A tyrosine stood out on the helical face of the target, a DUF91 domain-containing protein from a Thermoprotei archaeon. Around it lay a leucine, an isoleucine and several arginines and lysines, with acidic residues toward one end of the site. The binder was a 120-residue nanobody. Nothing described here was made or tested at the bench, and every structure and binding outcome is a prediction.

Target sequence: MYHGLKGSKVEVDVIIREGEVVAIEAESYAEEEDVDALALKTRYLERILGKRVAKAYIVAVNISKEALKRAKELGIEAISGNTVG

Starting binder: EVQLVESGGGLVQPGGSLRLSCAASGFPTNNYGAAWFRQAPGKEREFVAESYGRDGAIYGASVVGRFTMSRDDSKNTVYLQMNSLRAEDTAVYYCAAEGVSRSGEFVDYWGQGTLVTVSS

Folding the sequences together gives this model.
């Protein structure tokens, strides 16, 4: 089980197609703070690119119930194999 | 609650160096965005630098090449190394960060500022 340290190394993939920016973050285990971090990193990317990020996705093998709920609250699409907790 | 406390300001001669510190607390992880802004008397607040987590920093045109951001995760502290200081760098320097509230709203946090005076 990975605790705390992995969040600081997560990378966000950016896809730009026909002027649209999409952000994608992949995790083995997504928790609520990972969802919040993606939301904040997306806003940082918007400032750097000068464009809105049309959609953000968090892709995980496992996602906690709290993270799934948080993703819905923040308009982030969650894709996972399992919901845990 | 997120709190930011700046330190390290002072009086320095042109061409000198200072390192500013921003002690952060209340973040759930070390993966957060932080920025430095400055405001000289009678002027609008100016962007200085910003970074997110361990990603590389971006800098304002007036300071690029002279200022460097870094961070120490063990102390939850973000730094601004200021080299080759000039009179026009005189300002109150503010640390800022962005967070997400419990209700899902984005919020800005600001420190109280630290004064840097560059004078011969």
């Amino acid at each position: 089980m990975y605790h705390g340290l992995k969040g600081s190394k997560v990378e966000v993939d950016v896809i730009i197609r026909e002027g649209e920016v999409v952000a994608i973050e992949a995790e083995s285990y997504a928790e609520e703070e990972d969802v919040d971090a993606l939301a904040l990193k997306t806003r940082y990317l918007e400032r750097i690119l000068g464009k809105r990020v049309a959609k953000a996705y968090i892709v995980a093998v496992n996602i906690s119930k709290e993270a799934l709920k948080r993703a819905k609250e923040l308009g982030i699409e969650a894709i996972s194999g399992n919901t845990v907790g | 609650e997120v709190q930011l406390v700046e330190s390290g300001g002072g009086l320095v001669q042109p061409g000198g160096s200072l390192r500013l510190s921003c002690a952060a607390s209340g973040f759930p992880t070390n993966n957060y965005g932080a920025a430095w802004f400055r405001q000289a008397p009678g002027k609008e607040r100016e962007f200085v630098a910003e970074s997110y987590g361990r990603d590389g920093a971006i800098y304002g045109a007036s300071v690029v090449g002279r200022f460097t951001m870094s961070r120490d995760d063990s102390k939850n502290t973000v730094y601004l190394q200021m080299n080759s200081l000039r009179a026009e760098d005189t300002a109150v320097y503010y640390c800022a960060a962005e967070g997400v509230s419990r209700s899902g709203e984005f919020v800005d946090y600001w420190g109280q500022g630290t004064l840097v005076t560059v004078s011969s």

Residues are numbered sequentially along each chain, not by an antibody scheme. At the start, the binder's CDR2 met that tyrosine, target Y44, through E50, Y52 and G56. In CDR3, E98 formed salt bridges with target R43 and R47, while V100 and F106 lay against target L40. Each candidate was built on the best design so far, called the working design, and compared with it. All mutations are in the binder.

## Candidate 1: N31Y and G56R

With N31Y and G56R, the binder was predicted to underperform the starting design by a wide margin. In CDR1, N31 had only grazed target A37, while G56 in CDR2 had made a backbone hydrogen bond to target Y44. The variant could not be placed reliably on the target. Either larger side chain may have crowded the interface, and both were dropped.

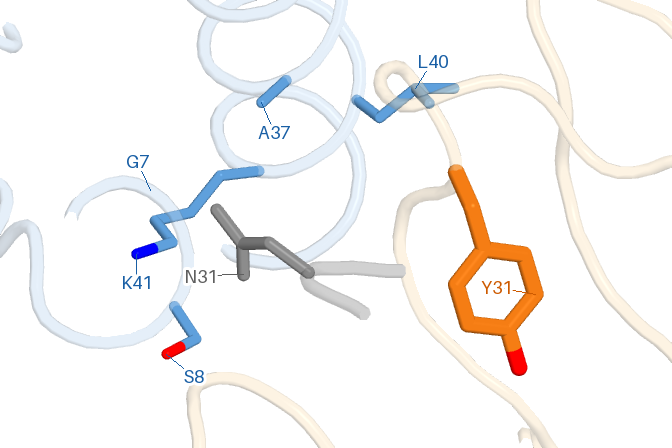
N31Y laid onto the earlier design's pose near target A37, L40 and K41, with the old side chain gray, the new one orange and target residues blue. The close-ups each come from a single predicted structure, whose polar contacts are dashed; the text goes by what most predictions agree on, which may be fewer bonds.

## Candidate 2: T29K

Taken alone, T29K was expected to tighten binding. Like the threonine, the new CDR1 lysine rested against target E33. Binder N31 gained a hydrogen bond to the E33 backbone and binder E50 settled against target R47, while binder S101 lost its backbone hydrogen bond to target R70. A positive charge plausibly suited this acidic end of the site, although no salt bridge appeared. T29K entered the working design.

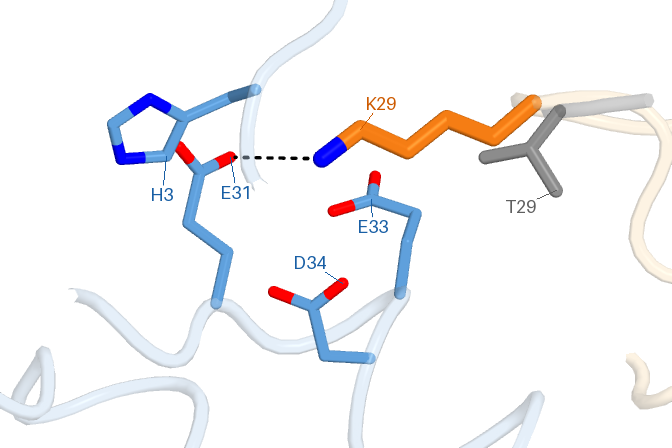
T29K with target H3, E31, E33 and D34.

## Candidate 3: G104Q

The computed effect of G104Q was a large decrease in binding. The CDR3 glycine had sat at the fringe of target R70 and L74. The glutamine instead made a backbone hydrogen bond to target R43, with the binder in a different pose. The loop may have needed glycine's small size or flexibility to sit as before, and G104 stayed.

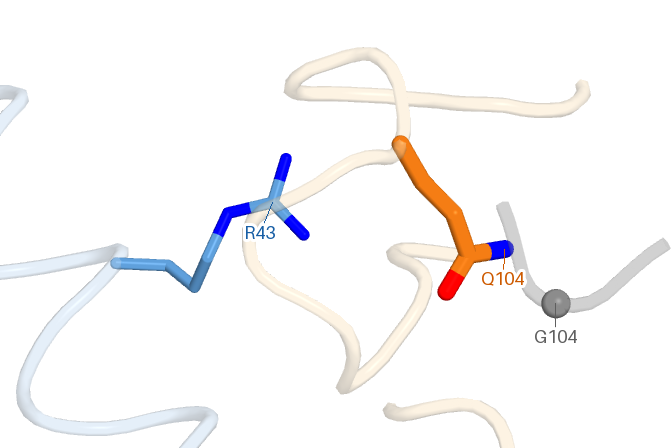
G104Q with target R43, the old binder laid onto the new pose.

## Candidate 4: K29N

K29N, modelled against the target, gave a loss in affinity. The lysine had lain against target E33, which the shorter, neutral asparagine hardly reached. Binder S101 recovered its backbone hydrogen bond to target R70, evidently without making up the difference. Lysine had now outperformed both threonine and asparagine, suggesting that length, charge or both mattered, and it was retained.

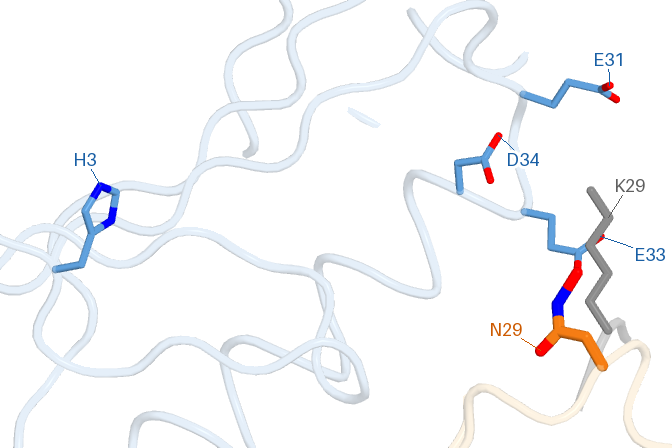
K29N with target H3, E31, E33 and D34.

## Candidate 5: G33I, Y52W, G56S and F106Y

For G33I, Y52W, G56S and F106Y together, the predicted verdict on binding was favorable. In CDR1, G33 had made no consistent contact, whereas I33 reached target L40 and Y44. W52 gave up the tyrosine's hydrogen bond to the backbone of target A37 but covered A37, L40, K41 and Y44. S56 preserved the backbone hydrogen bond to Y44, and Y106 touched the same residues as the phenylalanine.

Nearby, binder I58 extended onto target Y44 and R47, and binder E50 gained a backbone hydrogen bond to Y44, though E50 and E98 each lost some packing. Fuller nonpolar coverage of L40 and Y44 was a likely explanation, but no single mutation could be credited. All four were carried forward.

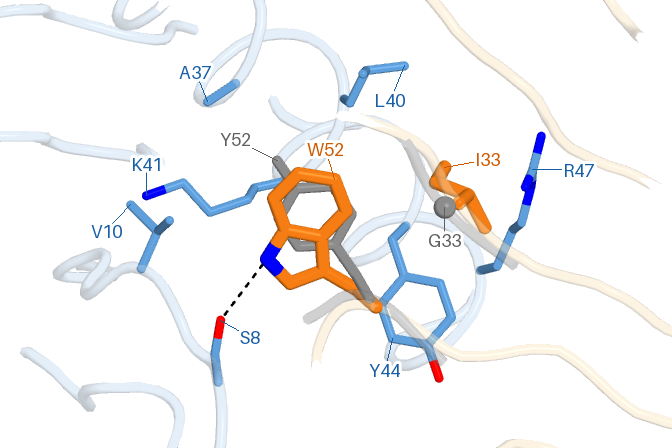
Y52W and G33I with target A37, L40, K41, Y44 and R47.

## Candidate 6: P28I and S51I

The affinity of the variant carrying P28I and S51I was estimated to be far below that of the working design. P28 in CDR1 had only brushed target E33, and S51 in CDR2 had only brushed target Y44. No dependable pose emerged. With so little contact to lose, a disturbed loop shape was one possible cause. Neither mutation was kept.

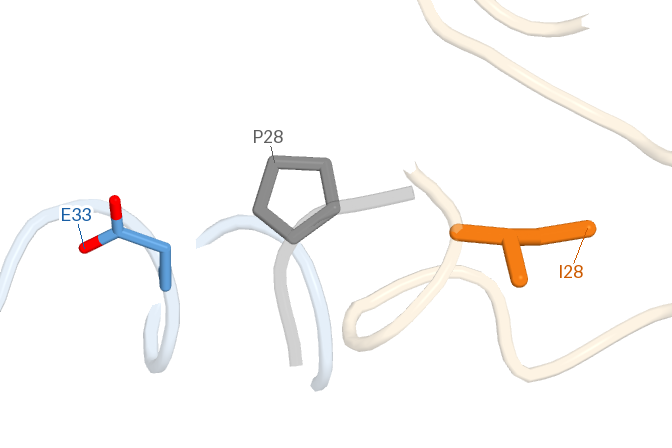
P28I laid onto the earlier design's pose, beside target E33.

## Candidate 7: P28T

With P28T, the binder was predicted to perform much like the working design. Threonine sat more closely against target E33 than proline had, to no evident benefit. Proline therefore seemed dispensable, which cast some suspicion on S51I in the previous candidate, although P28I was never tried alone. P28 remained.

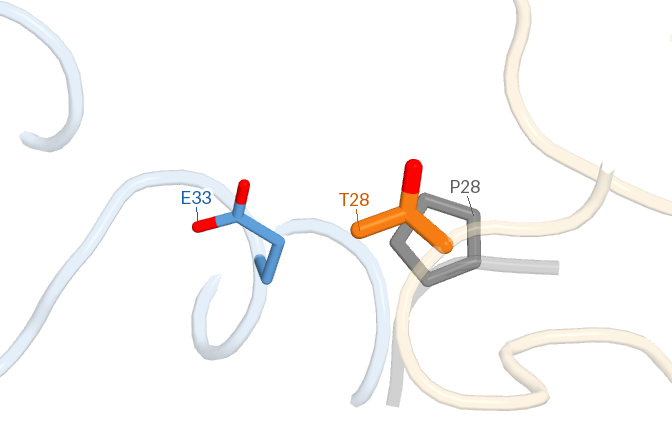
P28T beside target E33.

## Candidate 8: G99Y, S101D, S103W and Y106P

Taken as a set, G99Y, S101D, S103W and Y106P were expected to weaken binding greatly. In CDR3, Y106 had spanned target A39, L40, R43 and L74, and proline kept only R43. Y99 and W103 added bulk yet remained marginal to target L40 and R70, respectively. D101 gained a backbone hydrogen bond to R70, but binder N31 and E50 lost hydrogen bonds. Removing the aromatic ring probably hurt, though its share was not isolated. The set was discarded.

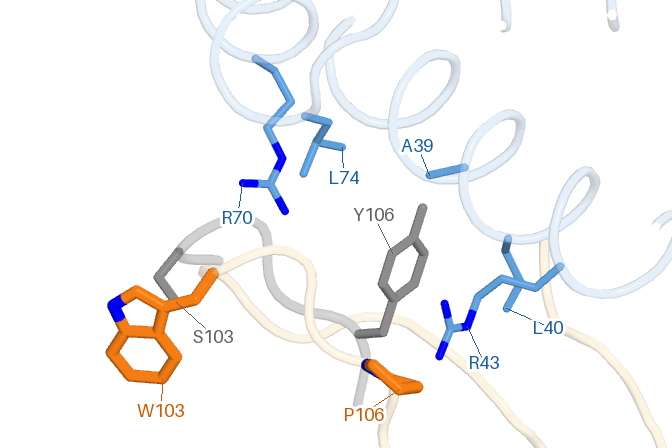
Y106P and S103W with target A39, L40, R43, R70 and L74.

## Candidate 9: G99D

For G99D, the predicted change in binding was a steep decrease. The glycine had just touched target L40, and with aspartate the complex could not be modelled with confidence. A charge beside leucine could be costly, or CDR3 may have needed glycine's flexibility. The latter would also fit the earlier candidate containing G99Y. G99 stayed.

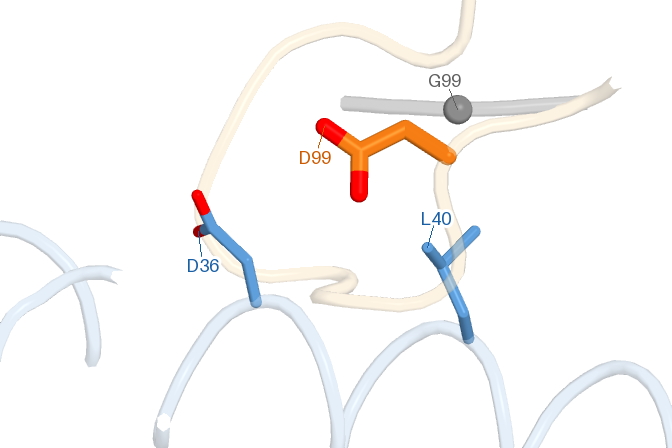
G99D laid onto the earlier design's pose, near target D36 and L40.

## Candidate 10: V100Y

Variant V100Y showed a computed loss in affinity. The tyrosine kept the valine's contacts with target D36, L40 and L74 and added A39. However, binder E98 lost its salt bridge to target R43, and binder E50 and R102 lost backbone hydrogen bonds, while G104 gained one to target R70. The ring seemed to win contact at its neighbors' expense, and valine was retained.

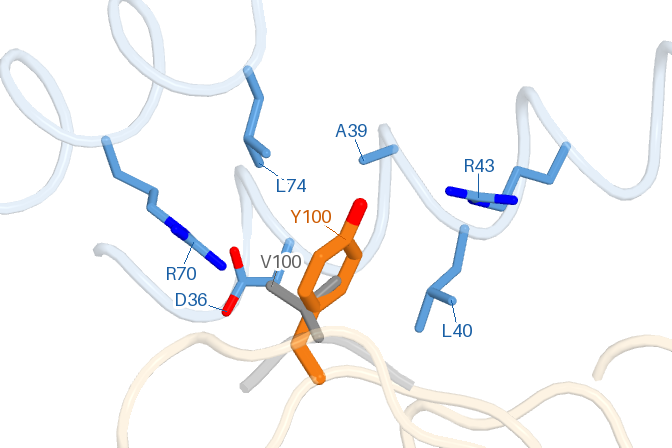
V100Y with target D36, A39, L40, R43, R70 and L74.

## Candidate 11: Y106F

The modelled verdict on Y106F was neutral for binding. Phenylalanine still lay against target A39, L40 and R43 but not L74, and binder E50 regained its packing on target R47. The hydroxyl appeared to matter little, suggesting that F106Y had contributed little to candidate 5. The working design kept Y106.

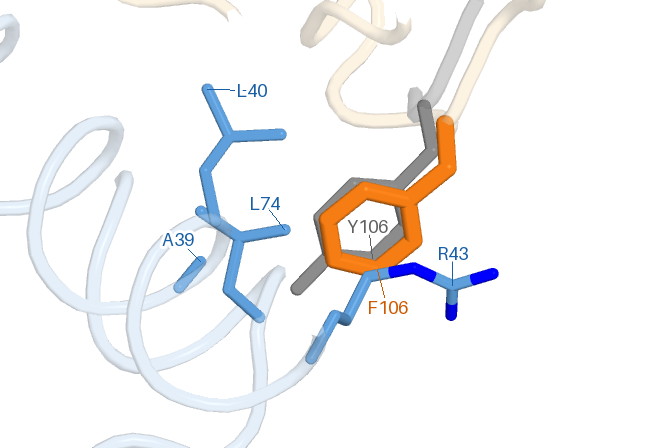
Y106F with target A39, L40, R43 and L74.

## Candidate 12: S51T and R54G

With S51T and R54G, affinity was estimated to be higher than that of the working design. Position 51 stayed at the edge of target Y44. R54 had held no lasting contact, and G54 came just within reach of target G7. The clearer changes were nearby: binder S56 added packing and a further hydrogen bond to Y44, while binder E50 exchanged its backbone hydrogen bond to Y44 for packing on target R47.

Removing an arginine near the target's K6 and K9 may have eased repulsion, or either mutation may have reseated CDR2. Both were carried forward.

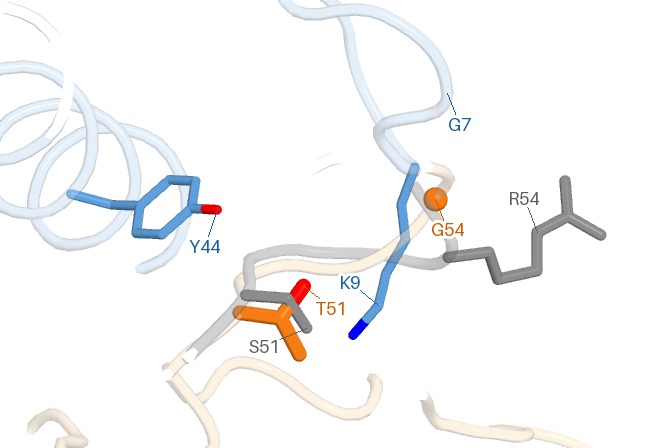
R54G and S51T with target G7, K9 and Y44.

## Candidate 13: S56F, V100T, S101T and Y106L

With S56F, V100T, S101T and Y106L, the binder was predicted to fall far short of the working design. F56 abandoned the serine's hold on target Y44 for target S8, I48 and a backbone hydrogen bond with G7. T100 kept the valine's contacts, T101 stayed peripheral, and L106 lost target A39 and L74.

Binder I33 also came away from target L40, and binder I58 from Y44. New polar contacts, including a salt bridge from binder K29 to target E31, apparently did not offset the looser central packing. None of the four was kept.

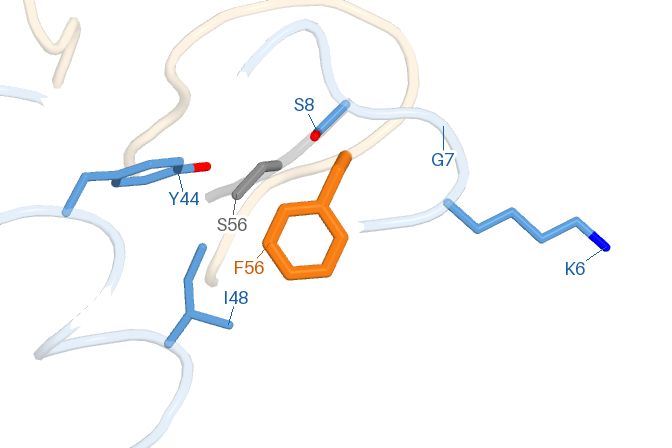
S56F with target K6, G7, S8, Y44 and I48.

## Candidate 14: D55T

On its own, D55T was expected to leave binding about as tight as before. The CDR2 aspartate had only skimmed target K6 and G7, and threonine made no persistent contact. The negative charge thus seemed to earn little from the nearby lysine. D55 remained.

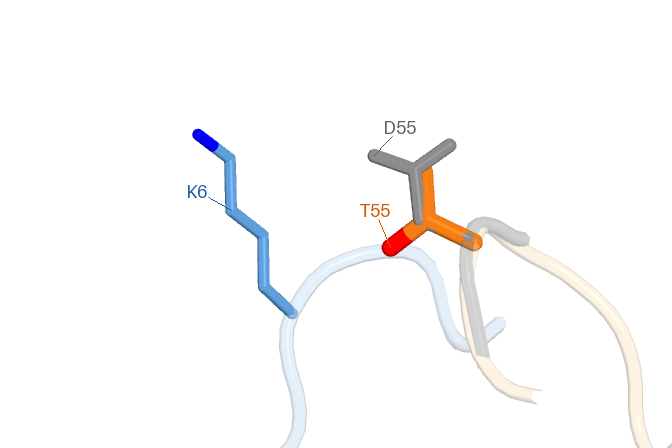
D55T near target K6.

## Candidate 15: N30E, G54N, I58Y and E98P

The computed effect of N30E, G54N, I58Y and E98P was a sharp drop in binding. N30 had made a backbone hydrogen bond to target K9, G54 had bordered target G7, and I58 had rested on target Y44, R47 and I48. E98 had paired with target R43 and R47, which proline could not do. That loss was a plausible cause, but the variant had no trustworthy pose from which to judge. All four were dropped.

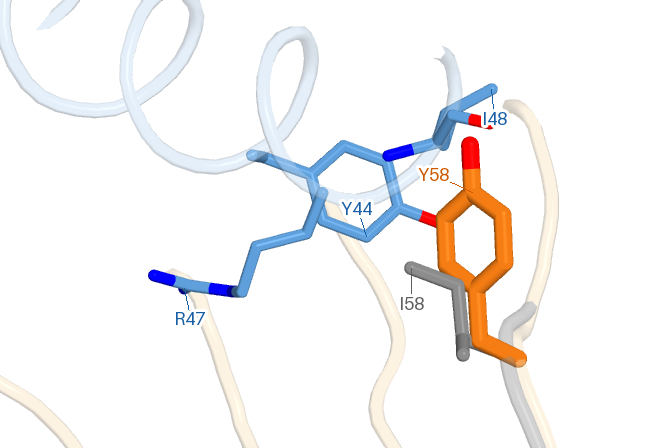
I58Y laid onto the earlier design's pose, with target Y44, R47 and I48.

## Candidate 16: I33D

Modelled against the target, I33D gave a large loss in affinity. The isoleucine had nestled against target L40 and Y44, and with aspartate no convincing complex was found. Burying a carboxylate against these largely nonpolar side chains would be costly, even with target R47 nearby. I33 stayed.

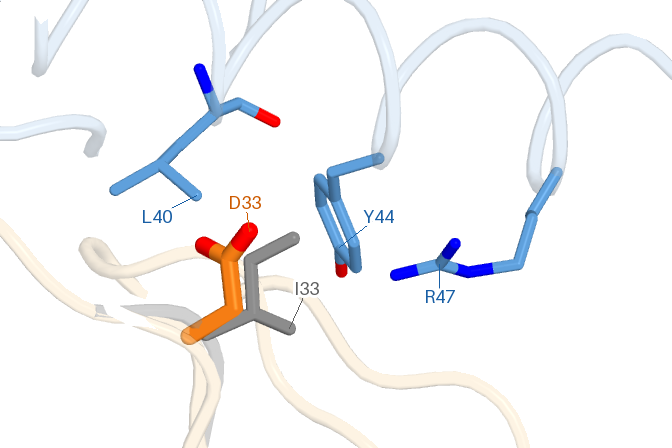
I33D laid onto the earlier design's pose, with target L40, Y44 and R47.

## Candidate 17: G54R, D55L, V100T and S103P

For G54R, D55L, V100T and S103P, the predicted verdict on binding was unfavorable. The restored R54 again found no steady partner. L55 gained packing on target Y44 and L45, and P103 on target R70, but T100 lost the valine's contact with target L40. Binder S56 and N31 each lost a hydrogen bond, while E50 gained one. The result fitted a preference for G54 and V100 without establishing either, and the set was not kept.

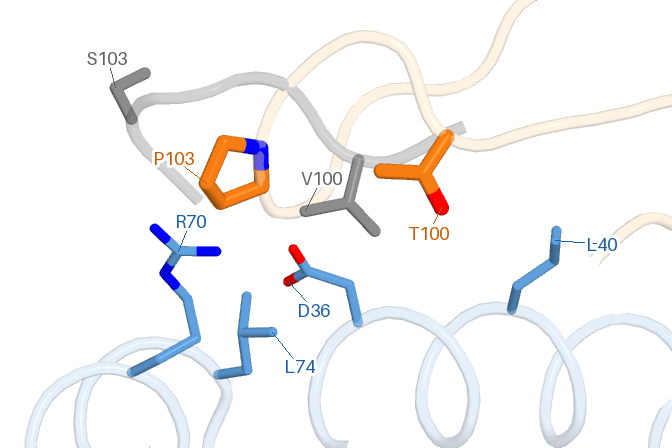
V100T and S103P with target D36, L40, R70 and L74.

## Candidate 18: Y32D

The Y32D variant's affinity was estimated to be much lower than that of the working design. Both tyrosine and aspartate made only glancing contact with target L40, so direct contacts did not explain the loss. Binder S56 lost its packing and backbone hydrogen bond to target Y44, and binder I58 left target R47, though S101 regained its bond to target R70. The CDR1 ring may have braced the binding loops, and it was retained.

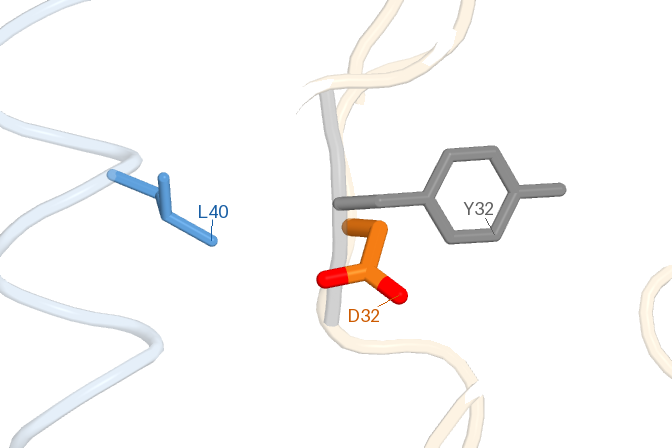
Y32D beside target L40.

## The final design

The best design overall was candidate 12, carrying T29K, G33I, S51T, Y52W, R54G, G56S and F106Y. It was predicted to bind far better than the starting nanobody, with a confidently modelled interface.

Final binder: EVQLVESGGGLVQPGGSLRLSCAASGFPKNNYIAAWFRQAPGKEREFVAETWGGDSAIYGASVVGRFTMSRDDSKNTVYLQMNSLRAEDTAVYYCAAEGVSRSGEYVDYWGQGTLVTVSS

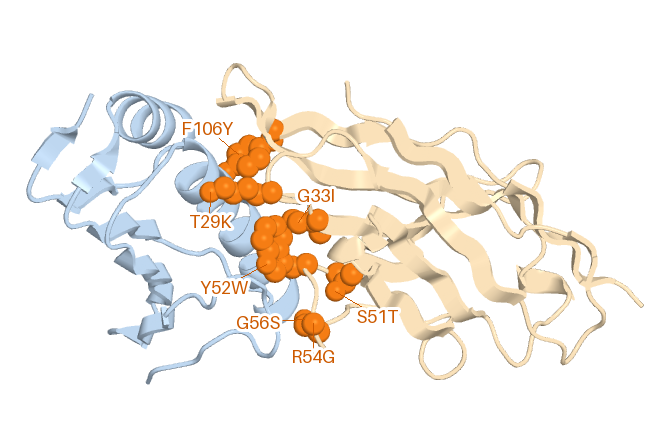
The whole final complex, with the target pale blue, the binder pale orange and side chains that differ from the start as orange spheres.

## What the target wanted

The predictions favored nonpolar coverage of target L40 and Y44. Binder I33 and W52 touched both, I58 extended over Y44, R47 and I48, and a compact V100 sat against L40. Either phenylalanine or tyrosine served at binder position 106.

Around that center, they favored designs with acidic E50 and E98 facing target R47 and R43, a small S56 hydrogen bonding to Y44, and lysine at binder position 29 beside target E33. In the final model, framework D73 also paired with target K9, although the like charge of binder R71 lay close by; neither was varied.

The predictions argued against aspartate at binder positions 32, 33 and 99, tyrosine at 100 and glutamine at 104. Bulky residues at 56 fared poorly too, though only alongside other mutations, while threonine at 28 or 55 made little difference. Added contacts generally did not pay when they disturbed the fit around target L40, R43 and Y44.